# Design review: a nanobody against a Sphingomonas plasmid stabilization protein

The nanobody covers one face of a helix and the edge of a neighbouring strand on a plasmid stabilization protein from Sphingomonas. This surface mixes hydrophobic side chains, charged groups and exposed backbone.

Target sequence: MKVRLTETARAELRAIGDWIAQDDPERAASFTVELLERAWALSTFPAAYPLLEAFAHRGIRRCAFGKYLILYRIMAPDIEVLHFIHGARDVAALLGSEPH

Starting nanobody: QVQLVESGGGLVQPGGSLRLSCAASGSKLRNSSTGWYRQAPGKQRELVAHIFSGSPIEYADSVKGRFTISRDNAKNTVYLQMNSLKPEDTAVYYCNERRFPLEDLDEGTIDPTESWGQGTQVTVSS

A model of the two together, with the target as the first chain:
Amino acid sequence: MKVRLTETARAELRAIGDWIAQDDPERAASFTVELLERAWALSTFPAAYPLLEAFAHRGIRRCAFGKYLILYRIMAPDIEVLHFIHGARDVAALLGSEPH
Amino acid sequence: QVQLVESGGGLVQPGGSLRLSCAASGSKLRNSSTGWYRQAPGKQRELVAHIFSGSPIEYADSVKGRFTISRDNAKNTVYLQMNSLKPEDTAVYYCNERRFPLEDLDEGTIDPTESWGQGTQVTVSS
Repeated sequence: MKVRLTETARAELRAIGDWIAQDDPERAASFTVELLERAWALSTFPAAYPLLEAFAHRGIRRCAFGKYLILYRIMAPDIEVLHFIHGARDVAALLGSEPH
Repeated sequence: QVQLVESGGGLVQPGGSLRLSCAASGSKLRNSSTGWYRQAPGKQRELVAHIFSGSPIEYADSVKGRFTISRDNAKNTVYLQMNSLKPEDTAVYYCNERRFPLEDLDEGTIDPTESWGQGTQVTVSS
């Protein structure tokens, strides 16, 4: 299976990197790679992480990585990464406002 | 151009120790996932130890407690300290680096680039 980022997820990853880079440019680069590798590794065991309870009917799962979440779903033959977000964000509000 | 150069292999008696080194050029190991794999004659290449991005470490069950992987970011080098060596550890040991590009992805697909060293022979024999 291949792992594919939505346009939204790509923009969020860049924004996370830009936020960190204000204080620590080397850490911004290394952390971005950490998130990409964790997302890529989803292809090994795609169902390893729990369904997001309120959005299980949409097949949305969450993988925690430090203070961040990777929100994704299995869209065979691919894995679709929907979001990279800070865990303090209102996930239900974010996903409730998005088209399917 | 990325190059990985292994060193430190050799012949050692059972119970002995070796330290393998993998020096990288053309990339920064701190921004990649890197590790050691081995291949014995007639067998498939297998994981030995791997430092994932962000420093989670995975070891093969057969080497846990005996081998230690580490990375020196200043020297751009990854090491494998091998203690309590056994004849079944005899193999060619390969350094691997997996890099994740940060620039525009082809249609959003994550497609890492891998590099391998040429290998260093470890022989554990009485």

Numbering is sequential along each chain and follows no antibody scheme. All structures and outcomes are computed rather than measured, with each effect drawn from a comparison of predicted interfaces.

At the start, binder Ser33 in CDR1 and Ser53 in CDR2 hydrogen-bond to target Glu37, which also forms a salt bridge with Arg98 in CDR3. Binder Phe100, Ile110 and Pro112 gather around target Trp40, while the backbones of binder Gly108 and Ile110 pair with target Leu5 and Val3. Each round applies script-chosen swaps to the parent sequence, meaning the best binder so far.

## The helix face around target Glu37

Round 1. In the variant with asparagine in place of Ser53 and threonine in place of Leu102, the binder's predicted hold on the target is weaker. Binder Ser53 hydrogen-bonds to target Glu37 and lies against Val33 and Glu34, whereas asparagine only grazes target Ser30. Binder Thr102 keeps target Thr32 and adds Leu36, so position 53 is the likelier cause, though neither swap is isolated.

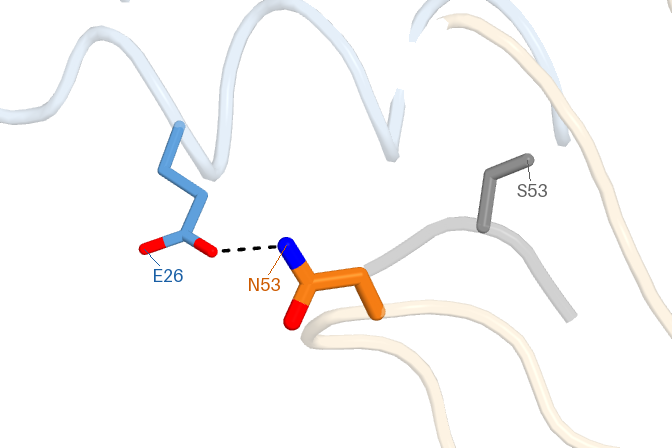
Asparagine (orange) in place of Ser53 (gray), with target Glu26 in blue and the old binder laid onto the new pose. Each close-up shows one of several predicted models, with close polar atoms joined by dashes; the text goes by what most predictions agree on, which may be fewer bonds.

Round 2. Predicted binding verdict for isoleucine in place of Ser33 and leucine in place of Phe52: improved. Binder position 33 trades its hydrogen bond for packing against target Glu37 and Trp40, while position 52 stays on Glu37. Binder Arg98 loses its salt bridge, but Glu58 forms one with target Arg38, and framework Leu47 meets target Thr44 and Phe45. The broader coverage plausibly outweighs the losses. Both swaps are carried forward.

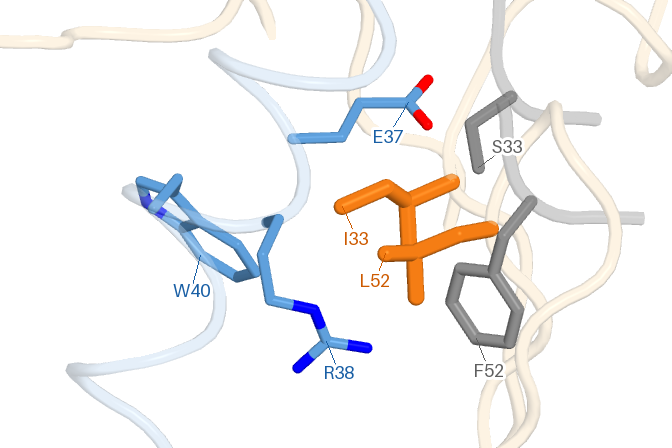
Isoleucine in place of Ser33 and leucine in place of Phe52, with target Glu37, Arg38 and Trp40.

## CDR3 between strand and helix

Round 3. With leucine installed in place of both Phe100 and Gly108, the nanobody is expected to prove a far inferior binder. In the parent sequence, Phe100 covers target Leu36, Glu37 and Trp40, and Gly108 pairs with target Leu5. The variant cannot be placed reliably, leaving no new contacts to explain the result.

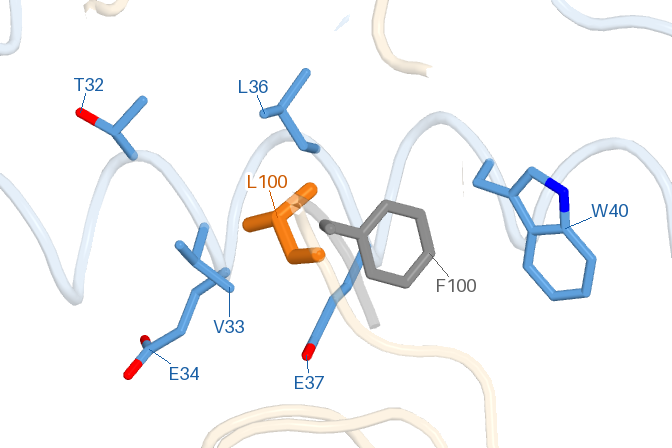
Leucine in place of Phe100, laid onto the earlier pose, near target Leu36, Glu37 and Trp40.

Round 4. As for glutamate in place of Leu105 and valine in place of Ile110, the nanobody ends up with much worse predicted binding. No dependable pose emerges. Binder Leu105 ordinarily touches target Leu13 and Leu36, and Ile110 fills a pocket of target Val3, Leu5, Leu36, Ala39 and Trp40. Adding charge and removing bulk could both hurt on such an oily surface.

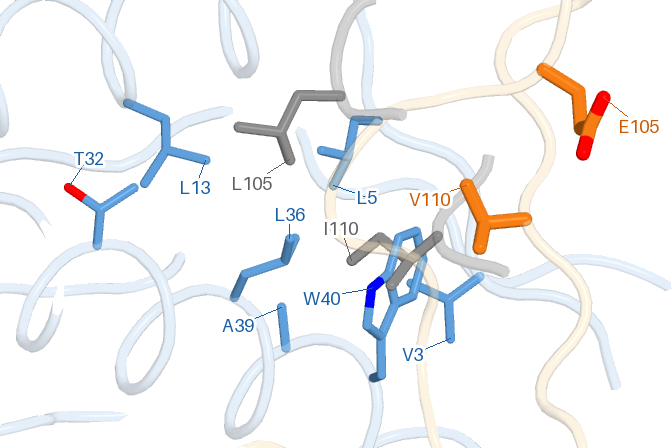
Valine in place of Ile110 and glutamate in place of Leu105, near target Val3, Leu5, Leu13, Leu36 and Trp40.

## Target Arg38 and the Trp40 patch

Round 5. Computed for leucine in place of both Ile33 and Glu58: much weaker binding. Binder Leu33 keeps target Glu37 but misses Trp40. Binder Leu58 cannot form the salt bridge to target Arg38 and also leaves Phe45. Either loss could matter.

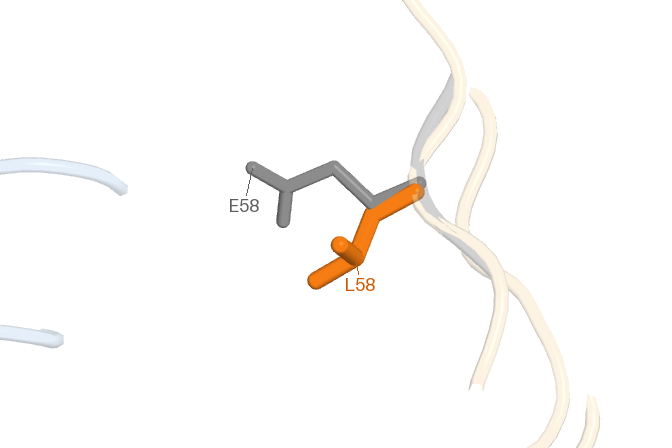
Leucine in place of Glu58, with the old binder laid onto the new pose and no target residue close enough to draw.

Round 6. If lysine in place of Glu58 and tyrosine in place of Leu105 are tested, the pair should come out far behind the parent sequence. Lysine makes no lasting contact, perhaps repelled by target Arg38, and tyrosine keeps target Leu36 but not Leu13. The binder shifts, lifting its Ile33 off target Trp40 and its Leu47 off target Thr44 and Phe45.

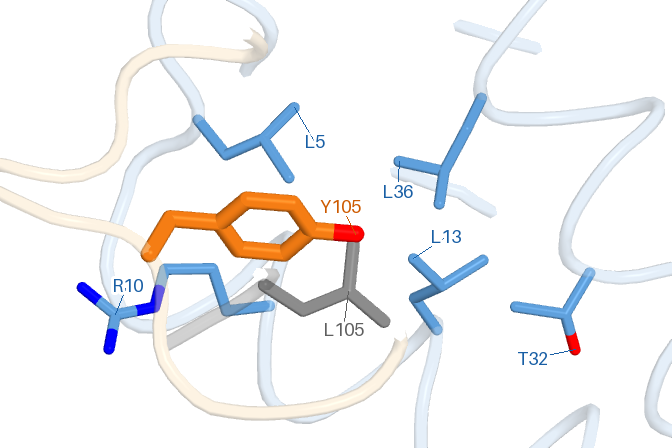
Tyrosine in place of Leu105, with target Leu5, Arg10, Leu13, Thr32 and Leu36.

Round 7. In the variant with glycine in place of both Ser32 and Ile110, the modelled hold on the target is far weaker. Its placement is uncertain. Binder Ser32 only brushes target Glu37, so removing the pocket-filling side chain of Ile110 is the more probable cause.

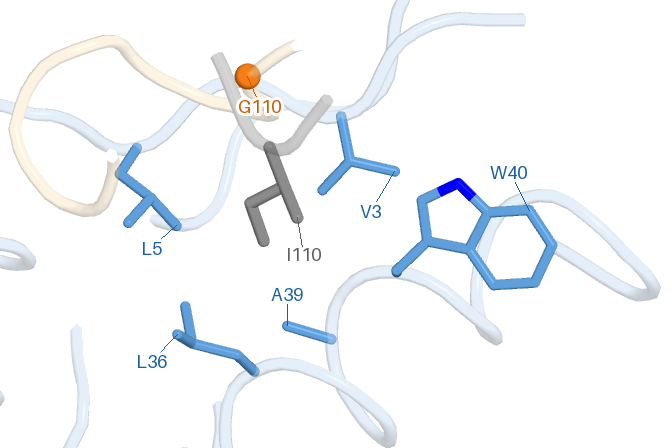
Glycine in place of Ile110, laid onto the earlier pose, with target Val3, Leu5, Leu36, Ala39 and Trp40.

Round 8. Predicted binding verdict for tryptophan in place of Ile33 and arginine in place of Tyr59: worsened. Binder Trp33 still meets target Glu37 and Trp40, adding a backbone hydrogen bond to Glu37, while position 59 loses only a faint touch on target Phe45. These contacts do not explain the decline.

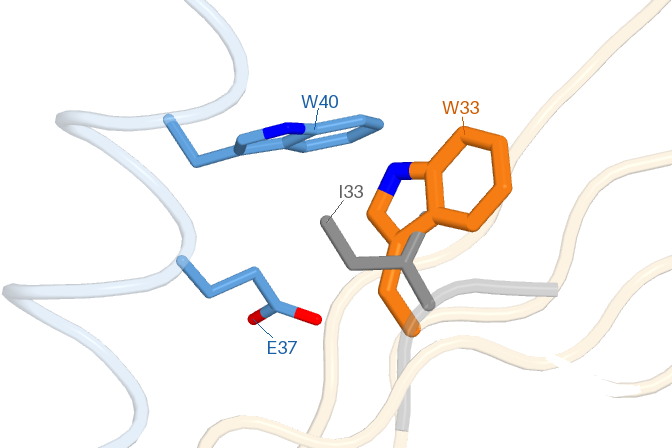
Tryptophan in place of Ile33, with target Glu37 and Trp40.

## CDR3 along the helix

Round 9. With leucine in place of Phe100 and asparagine in place of Gly108, the nanobody is predicted to be a much poorer binder. Binder Leu100 keeps target Leu36 and Glu37 but loses Trp40, and Asn108 preserves the backbone bond to target Leu5. Glycine may allow a loop shape that other residues resist, but as in round 3, the swaps cannot be separated.

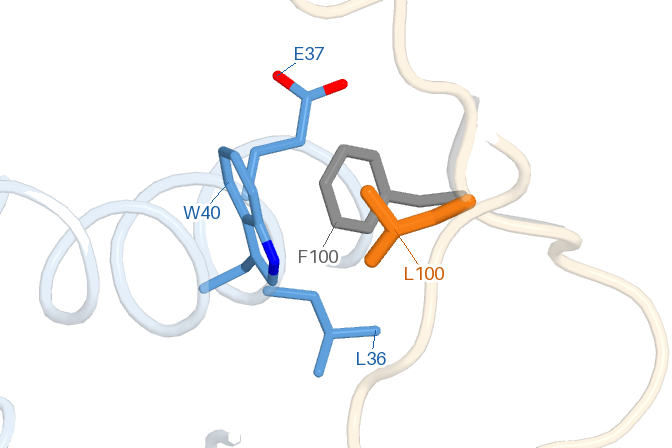
Leucine in place of Phe100, with target Leu36, Glu37 and Trp40.

Round 10. As for valine in place of Ser32 and methionine in place of Leu102, modelled binding ends up worse. Binder Leu102 spans target Ala29, Thr32 and Val33, whereas methionine keeps only Thr32, and binder Val32 finds no stable partner. The pose moves, with the same losses at binder Ile33 and Leu47 as in round 6. Branched leucine may seat the loop better.

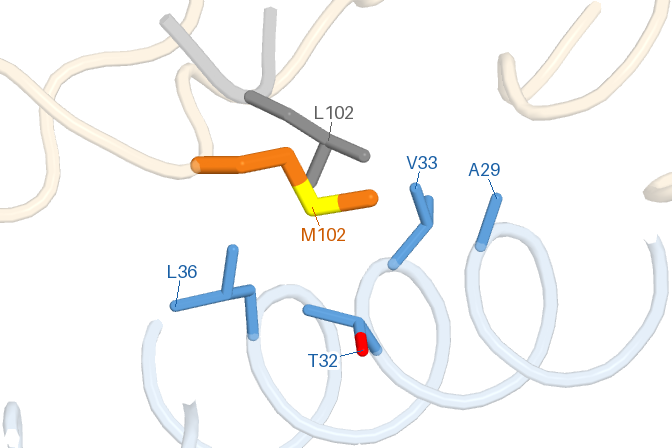
Methionine in place of Leu102, with target Ala29, Thr32, Val33 and Leu36.

Round 11. Computed for valine in place of Pro56 and lysine in place of Arg98: tighter binding. Lysine rests against target Trp40 just as arginine does. Valine keeps a light touch on target Phe65 and adds another on Arg38. Such small differences do not account for the gain or assign it to either swap. Both join the parent sequence.

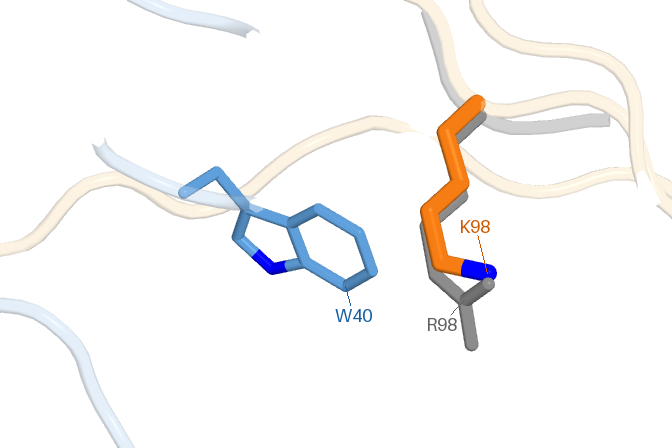
Lysine in place of Arg98, with target Trp40.

## CDR2 and the helix glutamates

Round 12. If serine in place of Gly54 is tested, it is predicted to come out ahead of the parent sequence. Glycine merely skims target Glu34 and Glu37, while serine settles against Glu34 and Phe65. The small side chain appears to fill spare room, and this lone swap is kept.

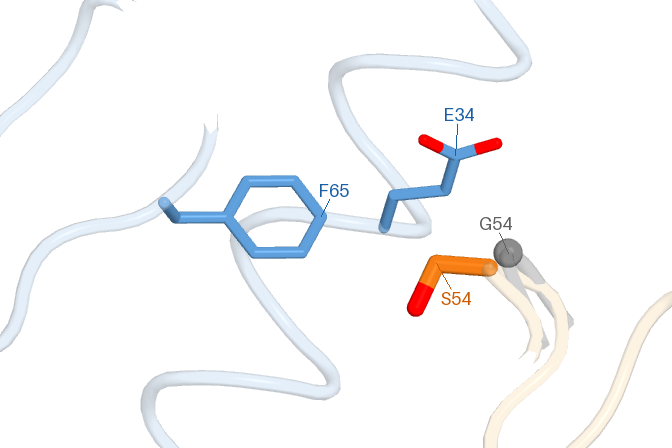
Serine in place of Gly54, with target Glu34 and Phe65.

Round 13. In the variant with histidine in place of Ser53, the predicted hold is much weaker. Histidine lies against target Glu34 and Glu37 and retains the backbone hydrogen bond, but serine's side-chain bond to Glu37 disappears. Added packing does not compensate, suggesting that the small hydroxyl is what suits this spot.

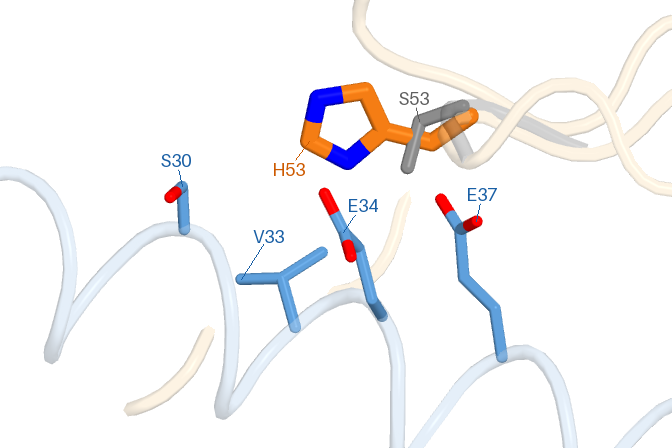
Histidine in place of Ser53, with target Ser30, Val33, Glu34 and Glu37.

Round 14. Computed binding verdict for arginine in place of Leu52 and phenylalanine in place of Leu105: greatly worsened. Arginine gains a salt bridge to target Glu37, and phenylalanine exchanges target Leu13 for Leu5 and Arg10. However, binder Leu47 and His50 leave target Thr44, and Leu47 also leaves Phe45. The local gains seem to cost the binder that edge of the interface.

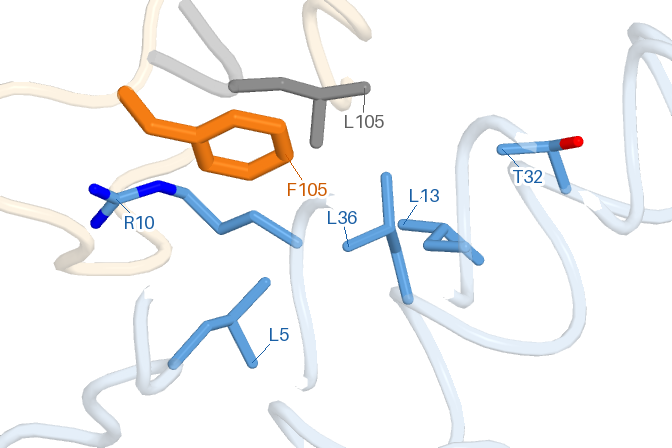
Phenylalanine in place of Leu105, with target Leu5, Arg10, Leu13, Thr32 and Leu36.

## The pocket beside target Trp40

Round 15. With methionine in place of Ile33 and leucine in place of Ile110, the nanobody is expected to prove a roughly equivalent binder. Methionine keeps target Glu37 and Trp40 and adds Ala41. Leucine preserves the strand pairing and the pocket contacts except target Leu36, which binder Phe100 picks up. Gains and losses may balance, and the parent sequence stands.

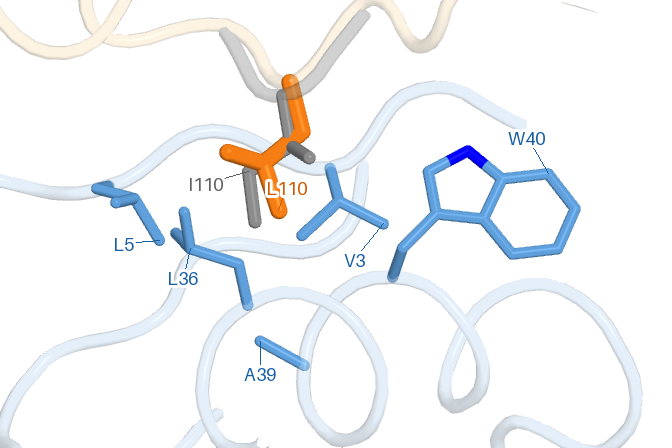
Leucine in place of Ile110, with target Val3, Leu5, Leu36, Ala39 and Trp40.

Round 16. As for threonine in place of Phe100, the nanobody is predicted to bind about as well as before. Threonine touches target Leu36 instead of Glu37 and Trp40. Binder Leu52 gains target Arg38 and Ala41, and binder Val56 closes on target Phe65, possibly compensating. The ring looks dispensable, which casts more suspicion on the Gly108 swaps of rounds 3 and 9. Threonine is not adopted.

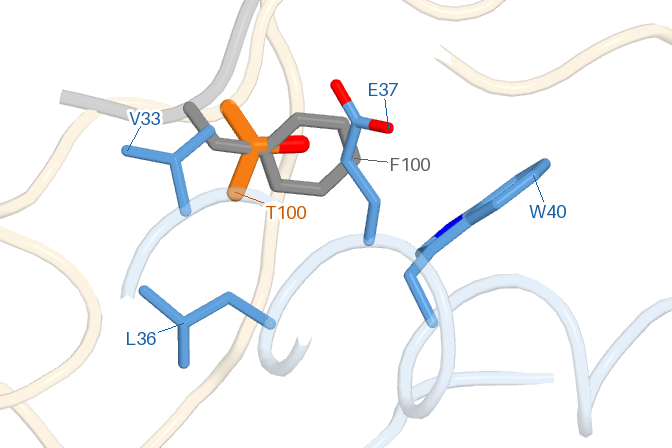
Threonine in place of Phe100, with target Val33, Leu36, Glu37 and Trp40.

Round 17. Computed for methionine in place of Ser54 and tryptophan in place of Ile110: far weaker binding. Methionine keeps serine's partners. Tryptophan retains only target Leu5 and Leu36 and loses the backbone bond to Val3, suggesting that it is too bulky for the pocket.

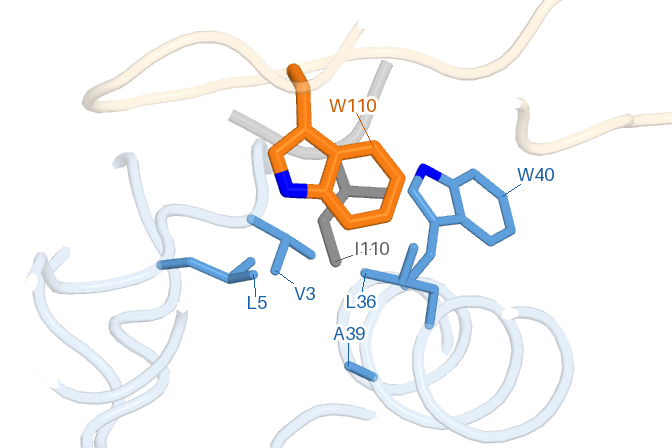
Tryptophan in place of Ile110, with target Val3, Leu5, Leu36, Ala39 and Trp40.

Round 18. If tyrosine in place of Phe100 is tested, it is expected to fall far behind the parent sequence. Tyrosine keeps target Trp40 but leaves Glu37. Binder Ile33 and Lys98 both lose Trp40, and binder Glu58 loses a hydrogen bond to target Thr44. Since threonine is tolerated, the trouble is probably that the longer side chain disturbs its neighbours.

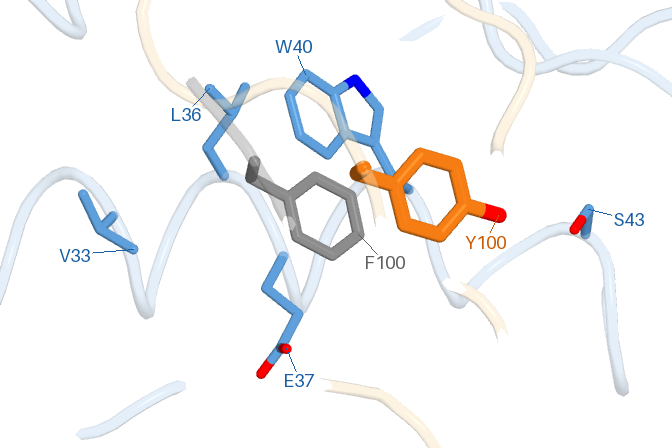
Tyrosine in place of Phe100, with target Val33, Leu36, Glu37, Trp40 and Ser43.

## The polar contacts of CDR2

Round 19. In the variant with histidine in place of Ser53 and methionine in place of Glu58, the computed hold is much weaker. Histidine sits against target Ser30 and Glu34 without bonding to Glu37. Methionine forfeits the salt bridge to target Arg38, hydrogen bonds to Thr44 and Tyr49, and contact with Phe45. Histidine alone is already costly in round 13, so methionine's share is unclear.

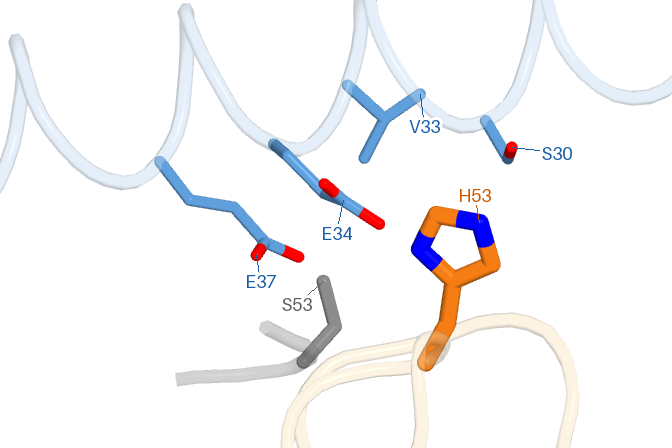
Histidine in place of Ser53, beside target Ser30, Val33, Glu34 and Glu37.

## The whole interface

The best design is the parent sequence from round 12, carrying the new residues Ile33, Leu52, Ser54, Val56 and Lys98. It is predicted to bind far better than the start, with a confidently modelled interface.

Final nanobody: QVQLVESGGGLVQPGGSLRLSCAASGSKLRNSITGWYRQAPGKQRELVAHILSSSVIEYADSVKGRFTISRDNAKNTVYLQMNSLKPEDTAVYYCNEKRFPLEDLDEGTIDPTESWGQGTQVTVSS

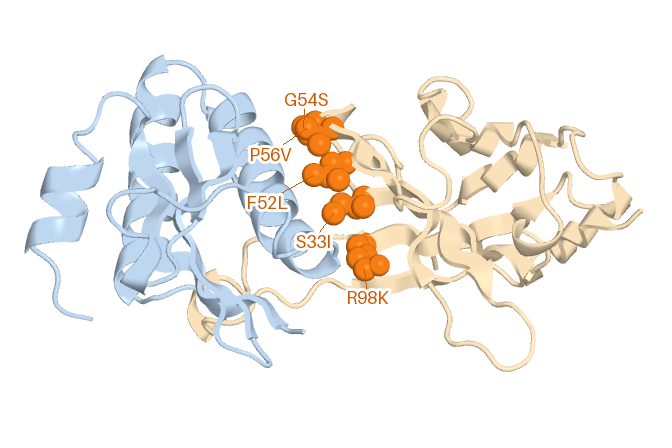
The final complex, target pale blue and binder pale orange, with side chains that differ from the start as orange spheres.

At the target's strand, the predictions favor backbone pairing through binder Gly108 and Ile110. Position 110 suits a medium aliphatic side chain, isoleucine or apparently leucine. Variants with valine, glycine or tryptophan there, or without glycine at 108, fare badly, though each carries a second swap. With the same caveat, leucine is preferred at binder positions 102 and 105.

Around target Trp40, the predictions favor isoleucine or perhaps methionine at binder position 33, alongside Lys98 and the untested Pro112. Binder position 100 accepts phenylalanine or threonine, but not tyrosine.

In CDR2, they favor serine at 53 to hydrogen-bond with target Glu37, serine at 54 against target Glu34 and Phe65, and probably glutamate at 58 opposite target Arg38. They argue against larger residues at 53, and against gaining a local contact while pulling binder Leu47 away from target Thr44 and Phe45.